A methionine on one of the target's helices lies in the middle of this site, with an arginine about a turn away. The target is ribosomal protein L7Ae from Bacillota, and the starting design is a 70-residue minibinder that meets it with two helices.

Target sequence: MPNKKYLSMLGMARRAGKLSMGHDMALKAVMEHKTELVIFASDVSQRLVGEFDVAIEKSKHDVTVSIIPETINDIHRALGYKAGVITVDDINFSRRIKELINQEENEYGNKD

Starting binder: RRRRRRREREFRRDLRELRREFLELVRDFAEDAKRRGESLEVLVREMEELREVFRLLLREKLREFERENQ

The two are predicted to dock like this:
Amino acid sequence: MPNKKYLSMLGMARRAGKLSMGHDMALKAVMEHKTELVIFASDVSQRLVGEFDVAIEKSKHDVTVSIIPETINDIHRALGYKAGVITVDDINFSRRIKELINQEENEYGNKD
Amino acid sequence: RRRRRRREREFRRDLRELRREFLELVRDFAEDAKRRGESLEVLVREMEELREVFRLLLREKLREFERENQ
């Protein structure tokens, strides 16, 4: 089964060196103002998400948080790296990935 | 000279891998468009976007290679 478009685009961003994957690298990217998008796997703890919410507020930058339906294992399968949190560290990739995530969410919301 | 040749081989391998992954991305988008019944106009627009992504990736790889060869 092919990956969702945002997962495939995340793979390309990783090849371009534009992802920070894992807690320490993602938090650093937020605090250094490298990113406009933080993505969480569905199975991360609320404590982790809250930690990033605080960091984003302290950074004084607009950073979008998305929690995707994929688990950490799904991300490992799709991207080749096990991470519960990922930042997208490029404005063009961030903008496009946000659009692709929103596109997938709208399809679920349109099932009605 | 040996270090330069090694870097060139690594660079070419990286380009082949990037091309392979890009083709997989194109396949994923094309299959999604088919499932969604997207119009030809939408598909063309998406393919134009992917082409631009690939150009940016290539440009970045060339910059990295040039920095390492200085």

Every structure and binding effect described here is a prediction from computation, not a measurement. All swaps are in the binder, and each mutant is built from and compared with the current lead, initially the starting design.

## Positions 21 and 46

What does p.Glu21Ile + p.Glu46Asp do? The pair is expected to hurt. Glu21 forms a salt bridge with the target's Arg15, and Glu46 with its Lys5. Isoleucine has no charge and aspartate has less reach, so either could matter, but the mutant cannot be placed reliably.

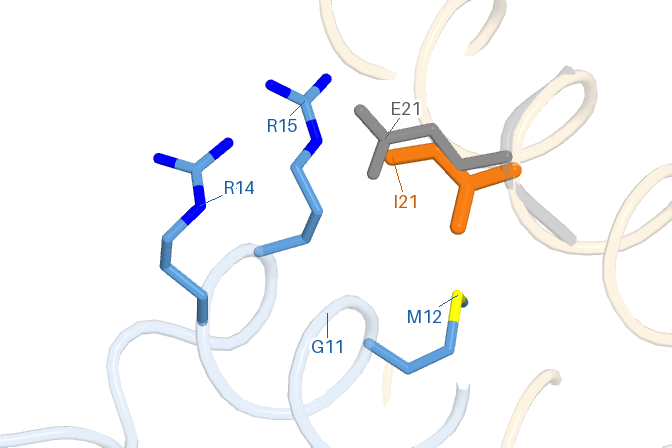
The p.Glu21Ile swap, laid onto the earlier pose near the target's Met12 and Arg15, with the old side chain gray, the new one orange and target residues blue. Throughout, dashed lines are the polar contacts of just the one model drawn; a bond that most other predictions lack is treated as absent in the text.

## Positions 24 and 36

How does p.Glu24Arg + p.Arg36Lys fare? The modelled interaction gets much stronger, and this becomes the current lead. Arg24 grazes the target's Asn3, where glutamate had no lasting partner. Lys36 keeps arginine's salt bridges to the target's Glu104 and Glu107 and adds a hydrogen bond to its Gln103. Binder Glu21 also settles against the target's Gly11 and Met12. Neither swap can be credited alone.

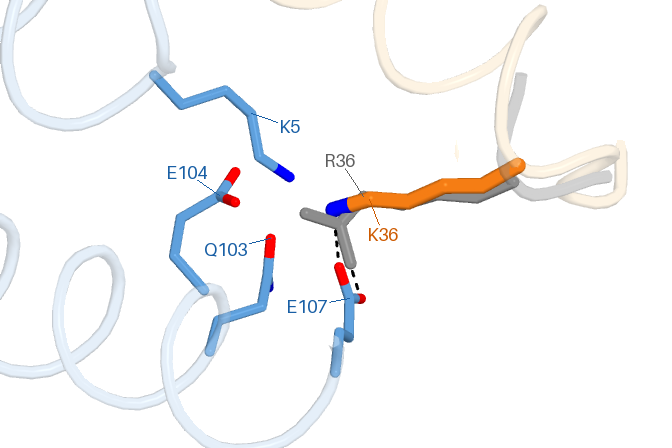
The p.Arg36Lys swap beside the target's Gln103, Glu104 and Glu107.

## Position 49

And p.Glu49Met? Predicted affinity is far lower. Glu49 only brushes the target's Arg96, while methionine lies against it. Losing a negative charge near arginine may cost more than the added contact returns.

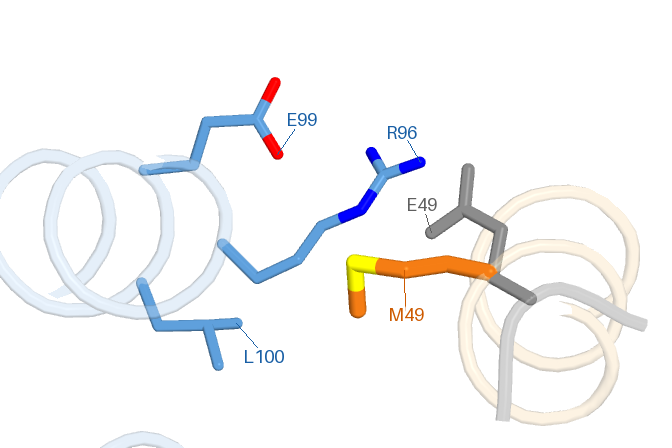
The p.Glu49Met swap near the target's Arg96 and Leu100.

## Positions 46 and 50

What follows from p.Glu46Met + p.Leu50Ile? The mutant is far inferior by the score, and its placement is uncertain. Methionine cannot keep Glu46's salt bridge to the target's Lys5, and isoleucine reshapes a side chain that skims the target's Met9. Either may be responsible.

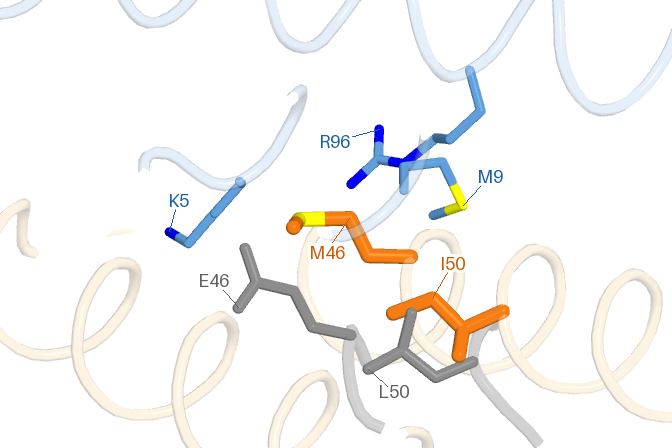
The p.Glu46Met + p.Leu50Ile swaps near the target's Lys5, Met9 and Arg96.

## Positions 29 and 57

Where does p.Phe29Tyr + p.Leu57Gly take us? Predicted affinity is higher, and both swaps carry forward. Tyr29 stays against the target's Lys5 and Met9 but leaves its Leu100. Leu57 covered the target's Met12, Ala16 and Phe93, whereas glycine just grazes Ala16.

Meanwhile, binder Val53 reaches the target's Met12, Glu60 rests on its Lys18, and Lys61 hydrogen-bonds to its Arg15 backbone. Removing bulk may let the second helix sit closer, though neither swap is tested alone.

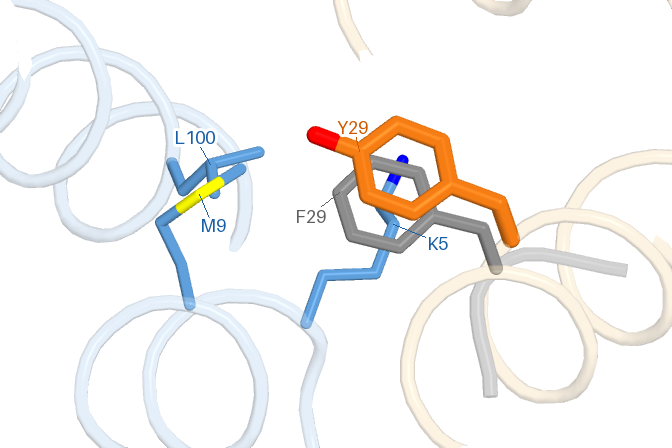
The p.Phe29Tyr swap beside the target's Lys5, Met9 and Leu100.

## Positions 54 and 56

What about p.Phe54Gln + p.Leu56Val? The modelled interaction becomes much weaker, with no dependable pose. Phe54 lightly touches the target's Met12, and Leu56 leans on its Asn92. A polar replacement and a shorter one both reduce hydrophobic surface, a possible cause.

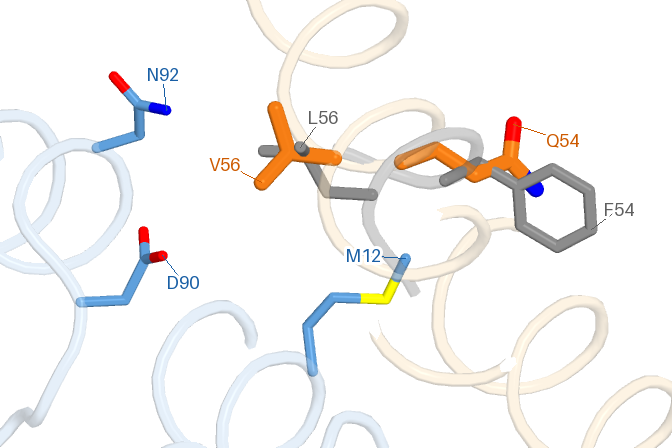
The p.Phe54Gln + p.Leu56Val swaps near the target's Met12, Asp90 and Asn92.

## Positions 57 and 60

How does p.Gly57Tyr + p.Glu60Thr compare? It is expected to hurt badly. Tyrosine fills the space by the target's Arg15 and Ala16 and hydrogen-bonds to the Arg15 backbone, but binder Lys61 loses its own bond there. Threonine gives up Glu60's salt bridge to the target's Lys18 and finds no steady partner. Crowding at 57 or lost contact at 60 could explain the result.

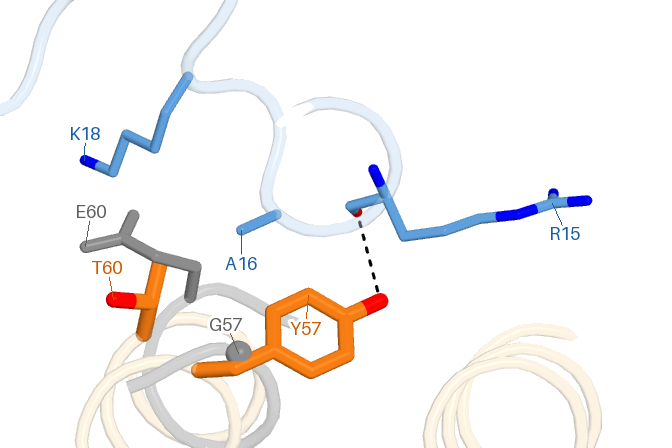
The p.Gly57Tyr + p.Glu60Thr swaps beside the target's Arg15, Ala16 and Lys18.

## Position 50

What happens with p.Leu50Phe? Predicted affinity falls steeply, and the binder cannot be positioned with confidence. Leucine's faint contact with the target's Met9 explains little; perhaps the ring fits poorly there or between the binder's helices.

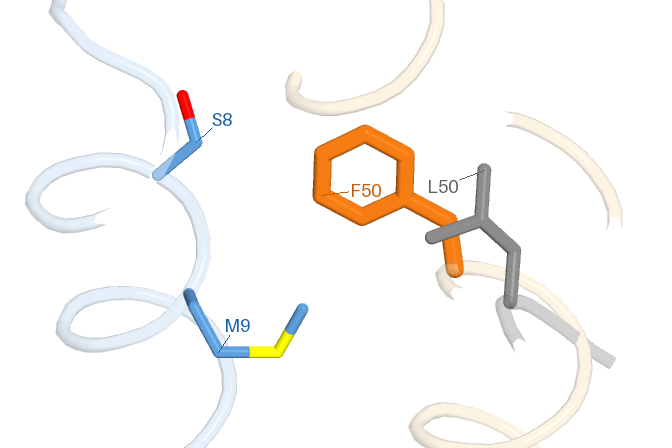
The p.Leu50Phe swap near the target's Ser8 and Met9.

## Position 28

Does p.Asp28Leu change anything? By the score it is about level, so the current lead stays. Asp28 touches the target's Asn3 and hydrogen-bonds to its Ser8. The mutant adopts a different pose, with leucine skimming the target's Arg15 and Ala16, so the tie does not show that the hydrogen bond is dispensable in the original pose.

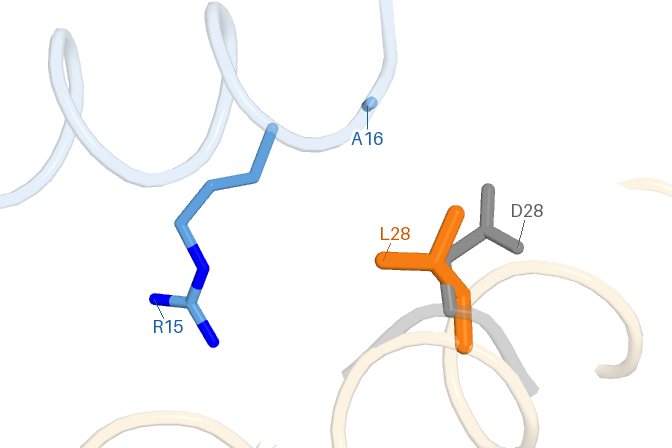
The p.Asp28Leu swap near the target's Arg15 and Ala16, with the old binder laid onto the new pose.

## Positions 17 and 53

What comes of p.Glu17Tyr + p.Val53Lys? The modelled interaction is far weaker, and no trustworthy pose emerges. Tyrosine cannot form Glu17's salt bridge to the target's Arg15. Val53 nestles among the target's Met9, Met12, Phe93 and Arg96, a largely hydrophobic spot with a positive rim that probably suits lysine poorly.

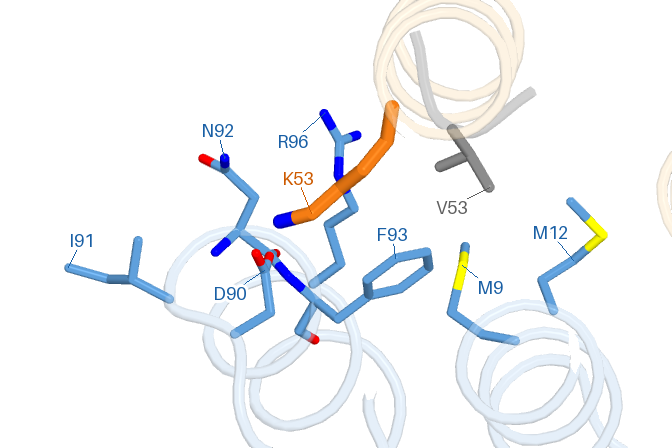
The p.Val53Lys swap, laid onto the earlier pose among the target's Met9, Met12, Phe93 and Arg96.

## Position 60

What is the effect of p.Glu60Leu? It is expected to help, and the mutant becomes the current lead. Leucine gives up the salt bridge to the target's Lys18 but still rests against that residue and also reaches its Ala16 and Phe93. Binder Leu56 gains contact with the same ring. Covering this hydrophobic patch apparently outweighs losing both the salt bridge and binder Lys61's hydrogen bond.

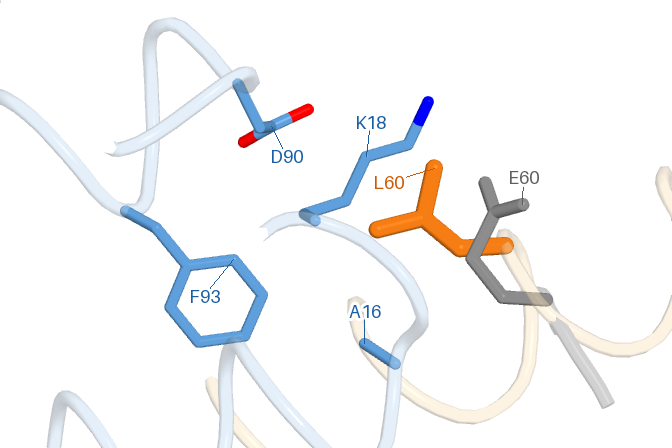
The p.Glu60Leu swap beside the target's Ala16, Lys18 and Phe93.

## Position 54

How about p.Phe54Met? This mutant is inferior by the score. Both side chains merely brush the target's Met12, but binder Val53 loses touch with the target's Phe93, and Asp28 sits less snugly on its Ser8. The ring may help hold its neighbors in place.

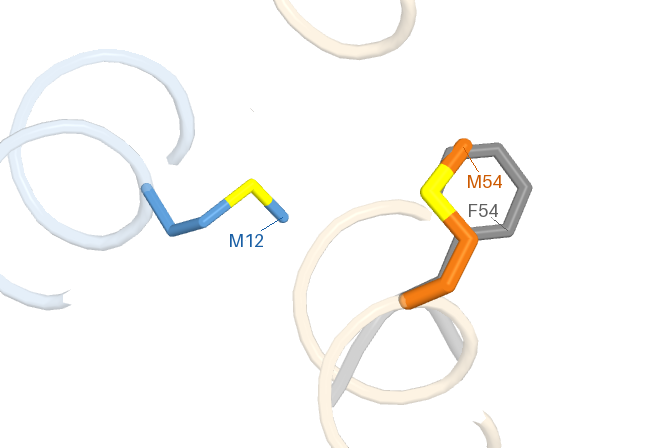
The p.Phe54Met swap near the target's Met12.

## Positions 17 and 60

Where does p.Glu17Lys + p.Leu60Trp land? Predicted affinity is much lower, and the pose is unresolved. Lysine replaces the acidic partner of the target's Arg15 with a like charge, while tryptophan may be too large for leucine's place by the target's Ala16, Lys18 and Phe93. The effects cannot be separated.

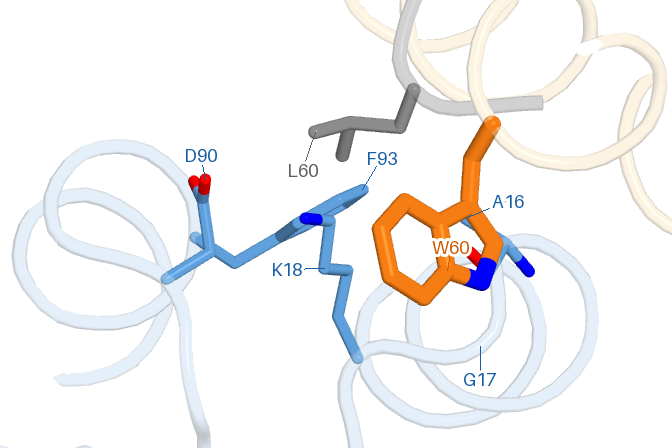
The p.Leu60Trp swap near the target's Ala16, Lys18 and Phe93.

## Position 56

Does p.Leu56Ile make a difference? The modelled interaction is essentially unchanged, and leucine stays. Isoleucine keeps the contact with the target's Asn92 but not with its Phe93, suggesting that the latter matters little at this position.

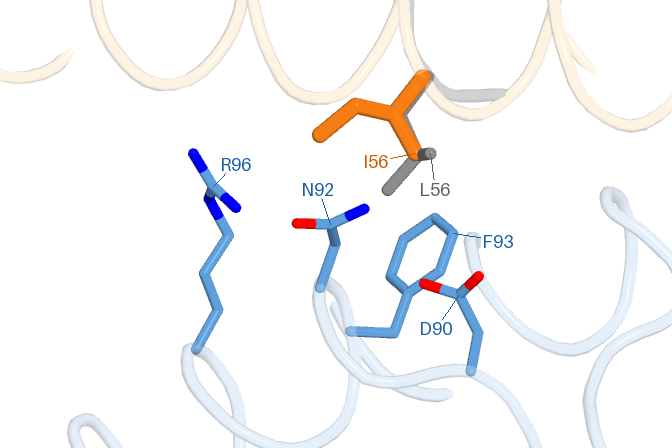
The p.Leu56Ile swap beside the target's Asn92 and Phe93.

## Positions 28 and 53

What does p.Asp28Leu + p.Val53Ala bring? It is far inferior by the score. Leu28 lies against the target's Asn3 and Lys5, without aspartate's hydrogen bond to its Ser8. Ala53 still touches the target's Met9 and Arg96 but no longer reaches its Met12 or Phe93. Both swaps give something up.

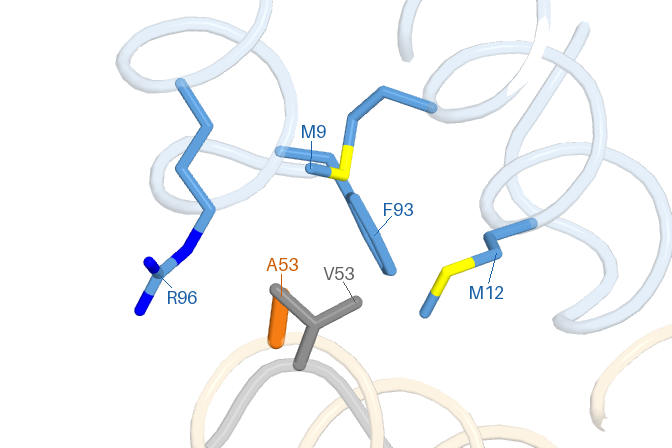
The p.Val53Ala swap among the target's Met9, Met12, Phe93 and Arg96.

## Position 53

And p.Val53Ala alone? Predicted affinity drops sharply, so this swap could account for the previous result. Of valine's partners on the target, alanine keeps only Met9. On the binder's first helix, Leu25 loses the target's Met9 and Asp28 loses its Ser8. Valine seems to fill a hollow and steady the wider interface.

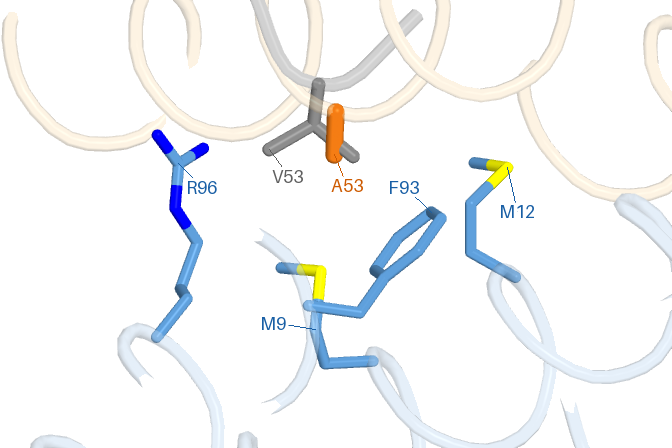
The p.Val53Ala swap on its own, near the target's Met9, Met12, Phe93 and Arg96.

## Position 31

What does p.Glu31Asp do? It is expected neither to help nor to hurt, and is not kept. Glutamate just reaches the target's Pro2, and the shorter aspartate has no consistent contact. This edge of the interface appears to contribute little.

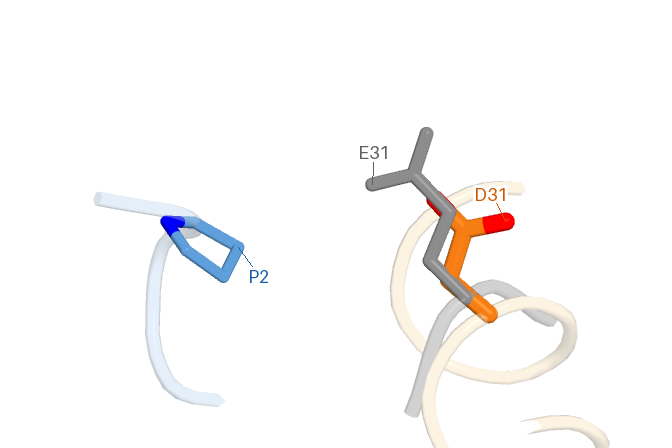
The p.Glu31Asp swap near the target's Pro2.

## What the target wants

The best design carries p.Glu24Arg + p.Phe29Tyr + p.Arg36Lys + p.Leu57Gly + p.Glu60Leu. It is far superior to the start by the score, with a confidently predicted interface.

Final binder: RRRRRRREREFRRDLRELRREFLRLVRDYAEDAKRKGESLEVLVREMEELREVFRLGLRLKLREFERENQ

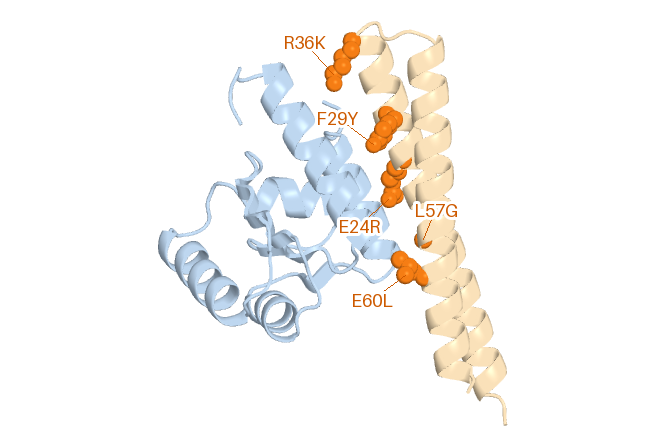
The final complex, with the target pale blue, the binder pale orange and side chains that differ from the start as orange spheres.

The predictions favor a well-fitted hydrophobic center. Binder Leu18, Phe22, Leu25 and Tyr29 cover the target's surface around Met9 and Met12. The clearest single-swap evidence supports valine at binder position 53, reaching the target's Met12 and Phe93, and leucine at 60, spanning its Ala16 and Phe93. Leu50 and Phe54 are worth keeping despite their light contacts, while 56 accepts leucine or isoleucine. Glycine at 57 is favored, though only in combination.

Around that center, the favored design matches the target's charges: binder Glu17 and Glu21 by the target's Arg15, Asp32 and Glu46 by its Lys5, Glu49 near its Arg96, and Lys36 by its Glu107. Binder Asp28 supplies a hydrogen bond to the target's Ser8.

The predictions argue against shrinking binder position 53, putting a ring at 50, or using methionine at 49 or 54. Paired swaps also suggest, less firmly, avoiding lysine at 53, large aromatics at 57 or 60, and the loss of glutamate at 17, 21 or 46.